Designing a minibinder against a polymerase beta nucleotidyltransferase domain-containing protein

Target sequence, possibly one domain of the protein: MLKGKSKIEEKITIATDYLKSLGCKEIILFGSLAIGDADEFSDIDLAVSGISPRTYFKTVTEISSKVGCKVDLITMDYISENFREKIRKEGRTLYAK

Starting binder, 87 residues: SELRELYRRELQRKFNEIEEIMEEIEERVEELDDEELDRKYERAFSIFMQIATSKYQGLFPEFYKAADEAIKKLAELEELAERKGLQ

A model of the two together, with the target as the first chain:
């Protein structure tokens, strides 16, 4: 249990570093991990801003392999304001320029 | 039901449009400039967001495979376009 949480935090760091290398402006963790209801098999749910649609499709196909677990990625740039507000209120900011 | 079939046809039309976009990109990858490519990718992404926010996306699991395949193809086409641009 504790070992699994420590490993998931390492994976979150790997994901964050990868997304920063792509030029993201903001990275928000949301979903079960953000509310502390996660185990070692939990998906990593990330919302990002500052990547183009061209970059997004490549990123979403690569990120899970780079991280070593399932990463669900959404971009905040092209979603409704209601969804953005929900993500910001419920999520935890991992990175902001 | 007739309503369920209407929704299926609606989703199929959206995936058909995505496939048309991918075919245009693949056929013209050496000719498209960055602005044209950006517009095509923005349109494809817009269609995916329409699908993702539809009330009906969970009703038709057969479209999950089509979505995954289209996402992978779009990623491959971007890599190809990027490599061509470097030459």
């Amino acid at each position: 249990m504790l070992k699994g949480k420590s490993k998931i935090e390492e994976k979150i760091t790997i994901a964050t570093d990868y997304l920063k290398s792509l030029g993201c402006k903001e990275i928000i963790l949301f979903g079960s991990l953000a509310i502390g209801d996660a185990d070692e098999f939990s998906d990593i749910d990330l919302a990002v801003s500052g990547i183009s649609p061209r970059t997004y499709f490549k990123t979403v196909t690569e990120i899970s392999s780079k991280v070593g677990c399932k990463v669900d990625l959404i971009t905040m740039d092209y979603i409704s304001e209601n969804f953005r507000e929900k993500i910001r209120k419920e999520g935890r900011t991992l990175y902001a320029k | 039901s007739e309503l369920r079939e209407l929704y299926r046809r609606e989703l199929q039309r959206k995936f058909n449009e995505i496939e048309e976009i991918m075919e245009e990109i693949e056929e013209r990858v050496e000719e498209l400039d960055d602005e044209e490519l950006d517009r095509k990718y923005e349109r494809a992404f817009s269609i995916f967001m329409q699908i993702a926010t539809s009330k009906y996306q969970g009703l038709f699991p057969e479209f999950y495979k089509a979505a995954d395949e289209a996402i992978k193809k779009l990623a491959e086409l971007e890599e190809l376009a990027e490599r061509k641009g470097l030459q």

The binder lays helices 2 and 3 against a largely hydrophobic target patch formed by Pro53, Tyr56, Phe57, Thr75 and Tyr78, bordered by the target's positively charged Arg54 and Lys58. However plausible they look, all structures and binding effects here are computed, not measured.

Problem: The starting design is the current lead. How does it respond to F45H/I71E, in helices 2 and 3 respectively?

Solution: Predicted affinity falls sharply. Binder Phe45 originally sits amid the hydrophobic patch and binder Ile71 rests on target Phe57, but the variant has no reliable pose. Burying polar groups here is probably costly, though neither substitution can be blamed alone.

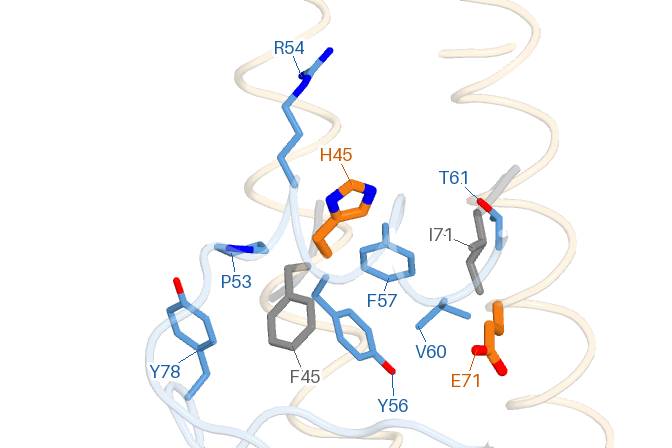
F45H/I71E near target Pro53, Tyr56, Phe57 and Tyr78, with old side chains gray, new ones orange and target residues blue. These views use one predicted model apiece and draw its polar contacts as dashes; the text goes by what most predictions agree on, which may be fewer bonds.

Problem: What does S46I, in helix 2, do?

Solution: The variant ranks far better and becomes the current lead. Binder Ser46 has no steady partner, whereas isoleucine packs against target Tyr78. The larger, nonpolar side chain probably extends the hydrophobic interface by covering part of that ring.

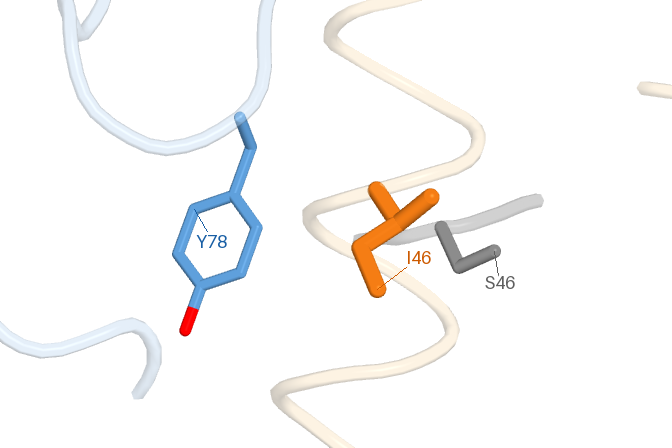
S46I beside target Tyr78.

Problem: How does the helix 2 pair D34E/E42M fare?

Solution: Predicted binding is much weaker. In the current lead, binder Asp34 forms a salt bridge with target Arg54, while binder Glu42 touches target Pro53 and hydrogen-bonds to target Tyr78. The variant cannot be placed with confidence. Methionine may forfeit the hydrogen bond, or the longer acid may fit the salt bridge poorly.

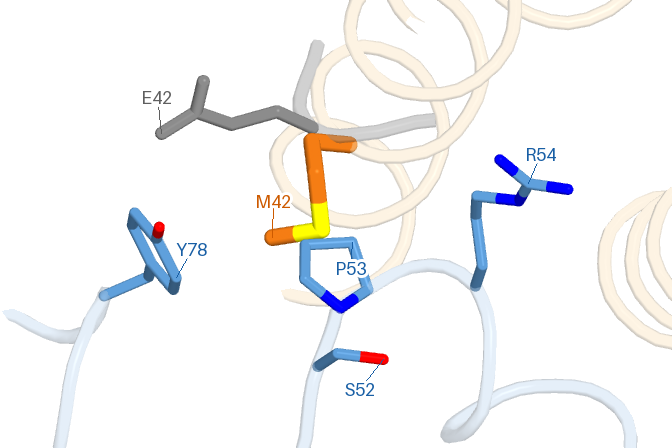
E42M, laid onto the earlier design's pose, near target Pro53, Arg54 and Tyr78.

Problem: What follows from I71Y/L74E in helix 3?

Solution: This variant ranks far worse. Binder Ile71 and Leu74 both lie against target Phe57, with the isoleucine also reaching target Val60, and no dependable pose survives their replacement. A bulky ring and a charge may each be hard to accommodate on this nonpolar surface.

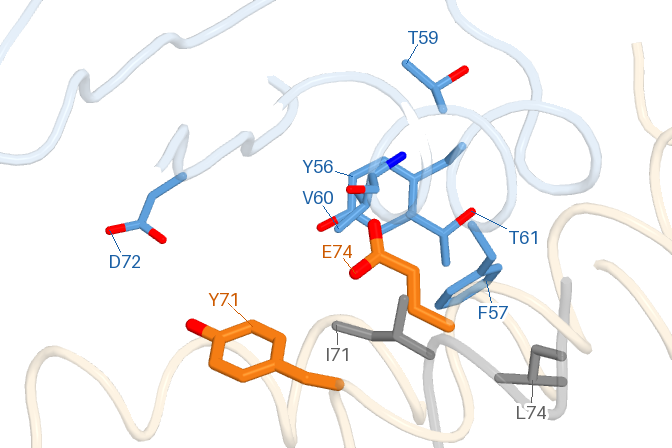
I71Y/L74E, laid onto the earlier design's pose, near target Phe57 and Val60.

Problem: I71L exchanges a helix 3 residue for its isomer. What happens?

Solution: Predicted affinity falls steeply. The packing of binder Ile71 against target Phe57 and Val60 gives way to an uncertain pose. Leucine is similarly hydrophobic but branches farther from the backbone, so shape appears to matter here.

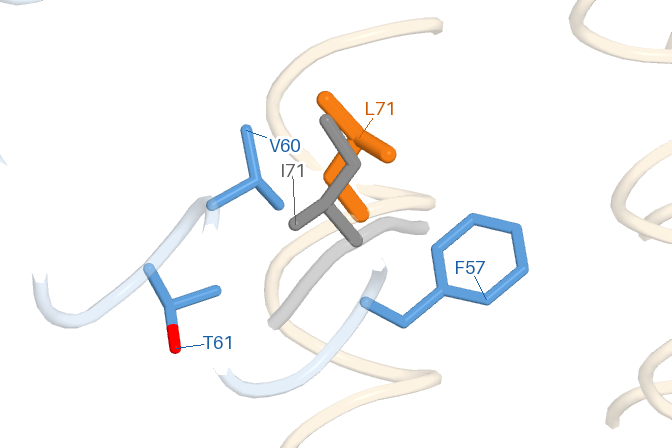
I71L near target Phe57, Val60 and Thr61.

Problem: Where does D38V/F45I, in helix 2, rank?

Solution: It ranks far worse than the current lead. The substitutions remove binder Asp38, which pairs with target Arg54, and the ring of binder Phe45, which nestles among target Tyr56, Phe57 and Tyr78. Either loss could explain why no convincing complex emerges.

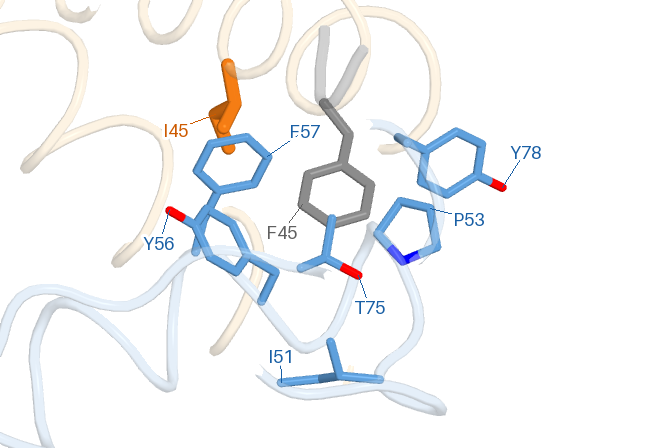
F45I, laid onto the earlier design's pose, among target Pro53, Tyr56, Phe57 and Tyr78.

Problem: What is the effect of a larger aromatic side chain, F45W?

Solution: Predicted binding is far weaker. Phenylalanine fits between target Pro53, Tyr56, Phe57, Thr75 and Tyr78, but with tryptophan the binder finds no clear placement. The pocket may be too tight for a double ring.

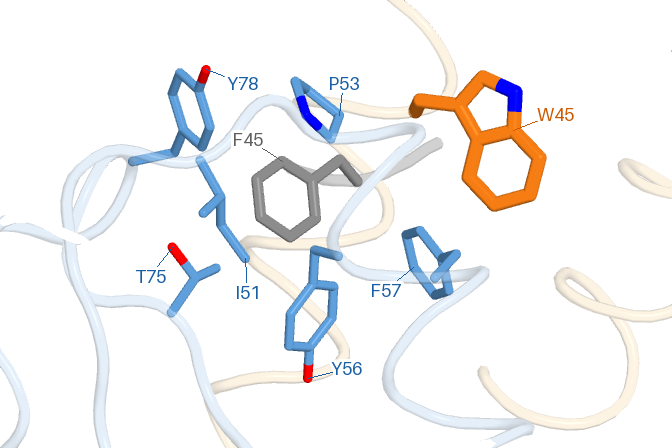
F45W among target Pro53, Tyr56, Phe57, Thr75 and Tyr78.

Problem: Y41F/I46V trims two helix 2 side chains. How does the prediction respond?

Solution: Predicted affinity falls a long way. Without its hydroxyl, binder residue 41 keeps target Arg54 and Phe57 but loses target Pro53. Binder Val46 still touches target Tyr78. Elsewhere, binder Asp34 and Leu37 leave target Arg54 and binder Ala75 leaves target Phe57, although binder Glu82 gains a salt bridge to target Lys58. Together, these small trims seem to loosen the wider interface.

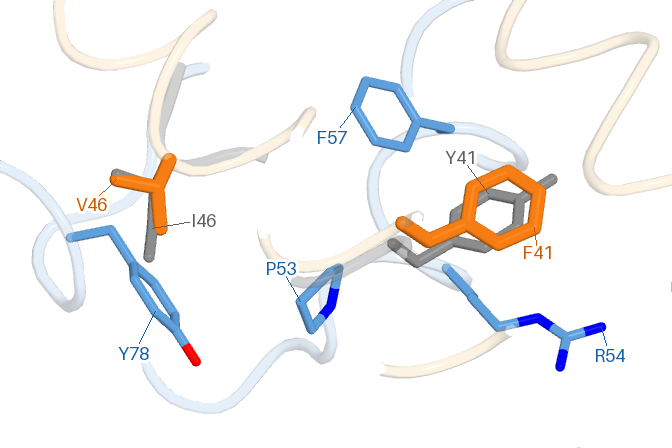
Y41F/I46V with target Pro53, Arg54, Phe57 and Tyr78.

Problem: What comes of placing two amides in helix 2 with M49Q/S54N?

Solution: Predicted affinity rises, and both substitutions join S46I in the current lead. Binder Met49 touches target Tyr56, Ile74, Thr75, Tyr78 and Ile79. Glutamine gives up target Tyr56 and Ile79 but adds a hydrogen bond to the backbone of target Thr75. Binder residue 54 has no steady contact before or after, and binder Glu42 stops packing against target Tyr78. Satisfying a backbone polar group plausibly explains the gain, though the pair does not isolate it.

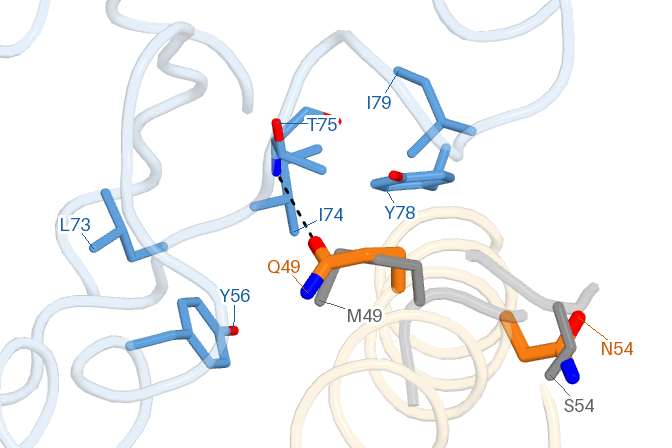
M49Q/S54N with target Tyr56, Ile74, Thr75, Tyr78 and Ile79.

Problem: How does F45H/E78I, spanning helices 2 and 3, compare with the current lead?

Solution: It ranks worse. Binder His45 stays in the phenylalanine's pocket and hydrogen-bonds to target Thr75, while binder residue 78 trades its salt bridge with target Arg54 for contact with target Phe57. Binder Asp34 and Leu37 also lose target Arg54, and binder Tyr41 loses target Phe57. The new contacts apparently do not repay these losses.

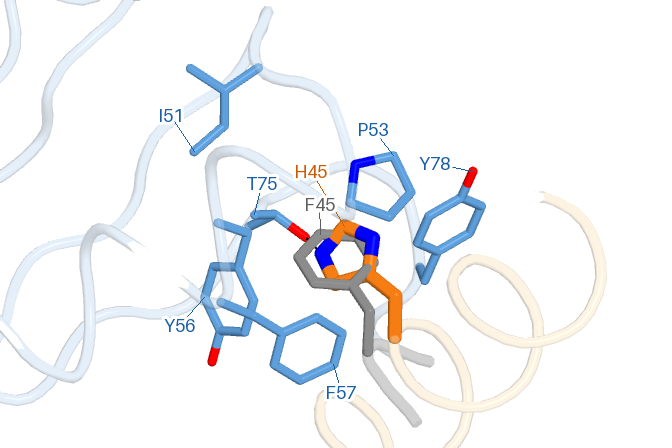
F45H among target Pro53, Tyr56, Phe57, Thr75 and Tyr78.

Problem: What does A75Q do in helix 3?

Solution: Predicted binding becomes much weaker. Binder Gln75 keeps alanine's contacts with target Phe57 and Lys58 and adds target Thr61, so the contacts do not explain the result. A long polar side chain may be awkward in this space.

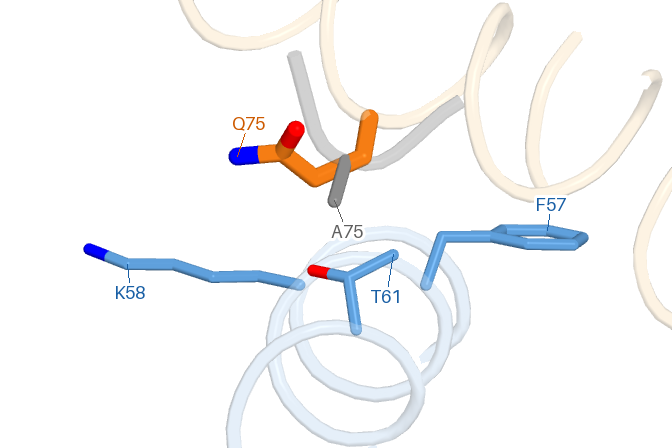
A75Q beside target Phe57, Lys58 and Thr61.

Problem: How does L80E, farther along helix 3, fare?

Solution: The variant ranks far worse. Neither side chain steadily touches the target. Yet binder Asp34 and Leu37 lose target Arg54 and binder Ala44 loses target Phe57, while binder Tyr56 gains a hydrogen bond to target Asp45. The leucine may help hold the binder's own helices in position.

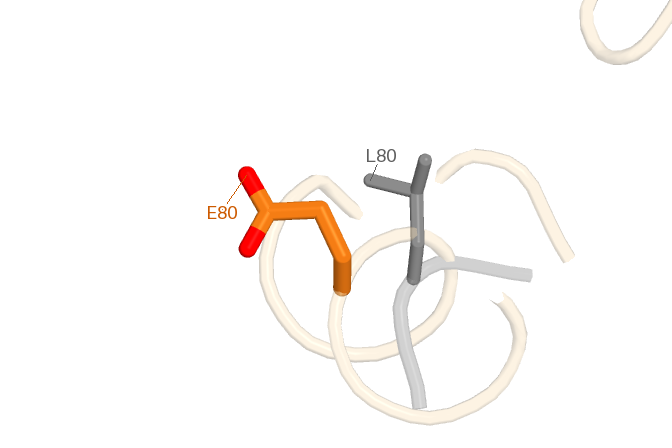
L80E, with no target residue close enough to be drawn.

Problem: What happens when methionine returns to helix 2 in Q49M/E78I?

Solution: Predicted affinity falls heavily. Binder Met49 regains target Tyr56 but lacks the hydrogen bond to target Thr75. Binder Ile78 again contacts target Phe57 instead of Arg54, and binder Asp34 and Leu37 also leave that arginine. A new salt bridge to it from binder Glu82 seems insufficient compensation.

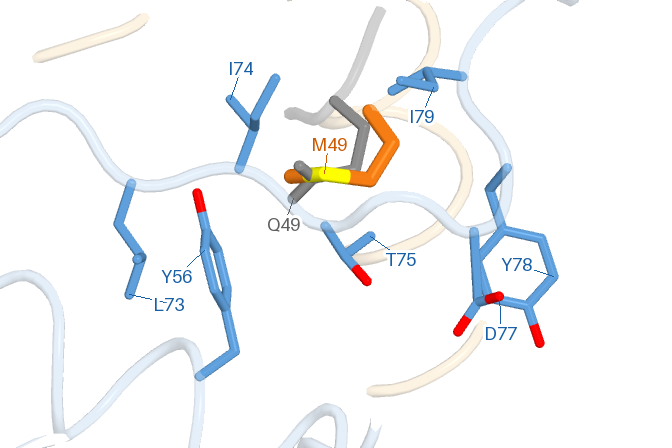
Q49M near target Tyr56, Ile74, Thr75 and Tyr78.

Problem: What is the outcome of F45H/Q49M, a turn apart in helix 2?

Solution: Predicted binding is far weaker. The current lead fills the hydrophobic pocket with binder Phe45 and bonds to the target backbone through binder Gln49, whereas the variant has no trustworthy pose. Altering both neighbours probably undermines the hold around target Thr75 and Tyr78.

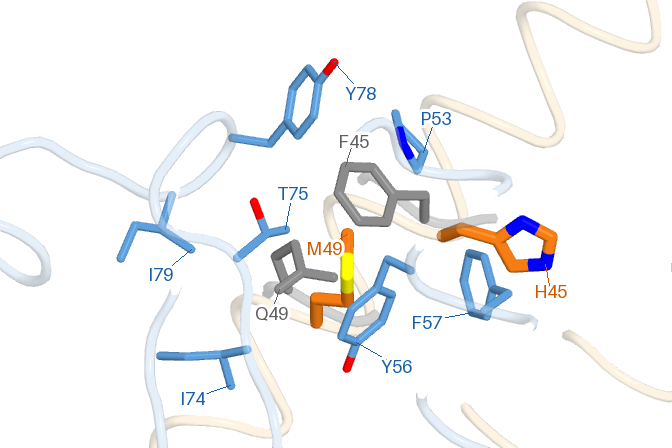
F45H/Q49M near target Tyr56, Ile74, Thr75 and Tyr78.

Problem: Where do the adjacent helix 3 substitutions E78I/E79D rank?

Solution: Together they rank worse. Binder Ile78 lies against target Phe57 and Lys58 without the old salt bridge to target Arg54, and binder residue 79 has no steady partner as either acid. Binder Glu82 picks up the arginine, but binder Asp34 and Leu37 release it, which may leave that edge less secure.

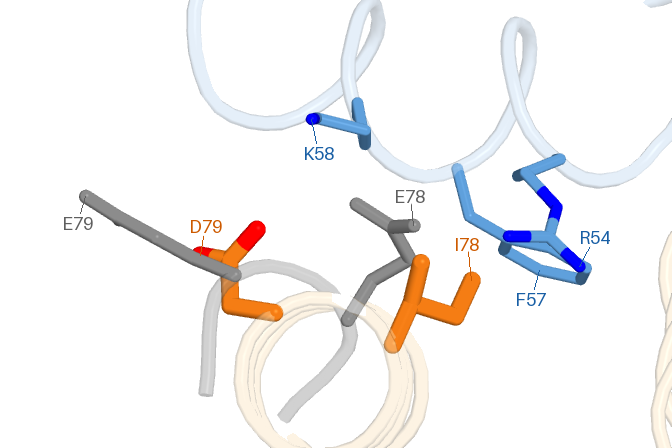
E78I/E79D near target Arg54, Phe57 and Lys58.

Problem: What does E78I do by itself?

Solution: Predicted affinity falls sharply. Binder residue 78 exchanges target Arg54 for Phe57, binder Asp34 and Leu37 lose the arginine, and binder Tyr41 loses target Phe57. Binder Asp68 also comes near the like-charged target Asp72. Those losses recur in every variant carrying E78I, suggesting that the glutamate helps position target Arg54 for its other partners.

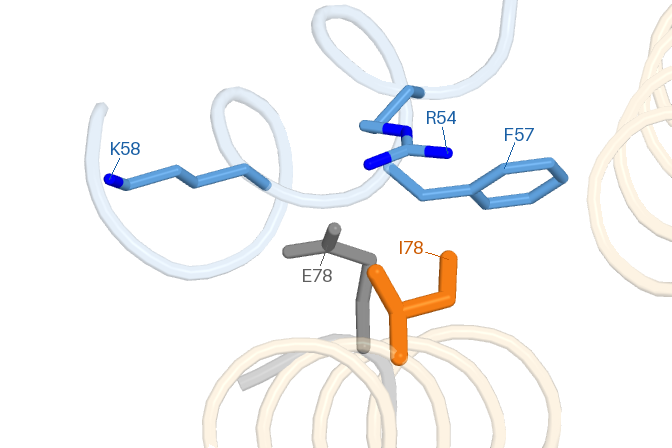
E78I near target Arg54, Phe57 and Lys58.

Problem: How does Y56H, in the binder's helix 2, affect the ranking?

Solution: The ranking is about the same, and the current lead is kept. Binder Tyr56 touches target Phe30, Gly31, Phe83 and Lys86, while histidine touches target Phe30, Asp45 and Phe83. Binder Glu78 also loses its packing against target Arg54. Either ring seems adequate beside the target's phenylalanines.

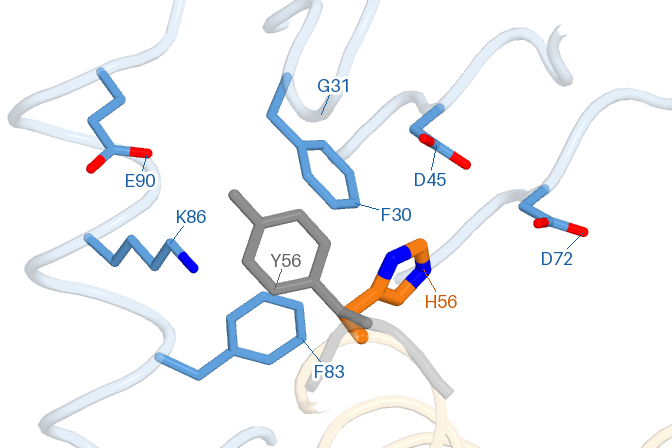
Binder Y56H near target Phe30, Gly31, Asp45, Phe83 and Lys86.

Problem: What results from F48N/D68Q, in helices 2 and 3 respectively?

Solution: Predicted binding is much weaker. Binder Asn48 still meets target Phe57, but offers a small amide in place of an aromatic ring. Binder residue 68 loses its salt bridge to target Lys70 and only grazes target Asp72, while binder Ala75 shifts from target Phe57 and Lys58 to Thr61. Poorer packing and the lost charge pair may both contribute, despite new hydrogen bonds elsewhere.

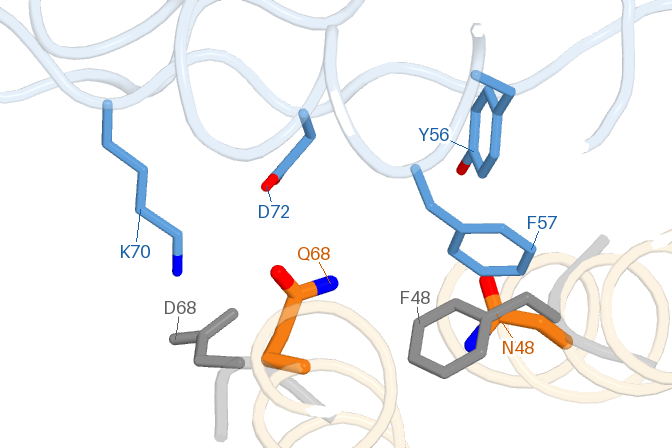
F48N/D68Q with target Tyr56, Phe57, Lys70 and Asp72.

The best design overall carries S46I/M49Q/S54N. It ranks far better than the start, and its interface is predicted with confidence.

Final sequence: SELRELYRRELQRKFNEIEEIMEEIEERVEELDDEELDRKYERAFIIFQQIATNKYQGLFPEFYKAADEAIKKLAELEELAERKGLQ

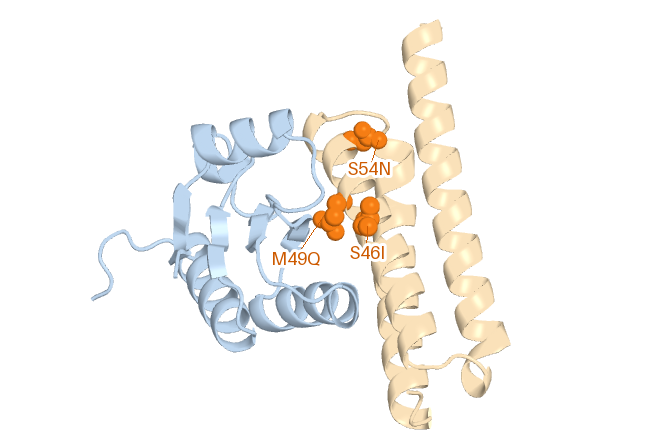
The final complex, with the target pale blue, the binder pale orange and side chains that differ from the start as orange spheres.

The predictions favor a closely fitted hydrophobic centre: binder Phe45 in the pocket lined by target Pro53, Tyr56 and Tyr78, binder Ile46 against target Tyr78, and binder Tyr41, Phe48, Ile71, Leu74 and a small Ala75 around target Phe57. At the edges they favor matched polar groups, with acids at binder positions 34, 38 and 78 facing target Arg54, binder Asp68 facing target Lys70, and binder Gln49 reaching the backbone of target Thr75. Binder position 56 accepts tyrosine or histidine.

Several of these preferences rest only on paired substitutions. The clearest things to avoid in the binder come from single ones: a larger ring at 45, different branching at 71, a long polar side chain at 75, isoleucine in place of the acid at 78, and an acid in place of Leu80, even though that leucine makes no steady contact with the target.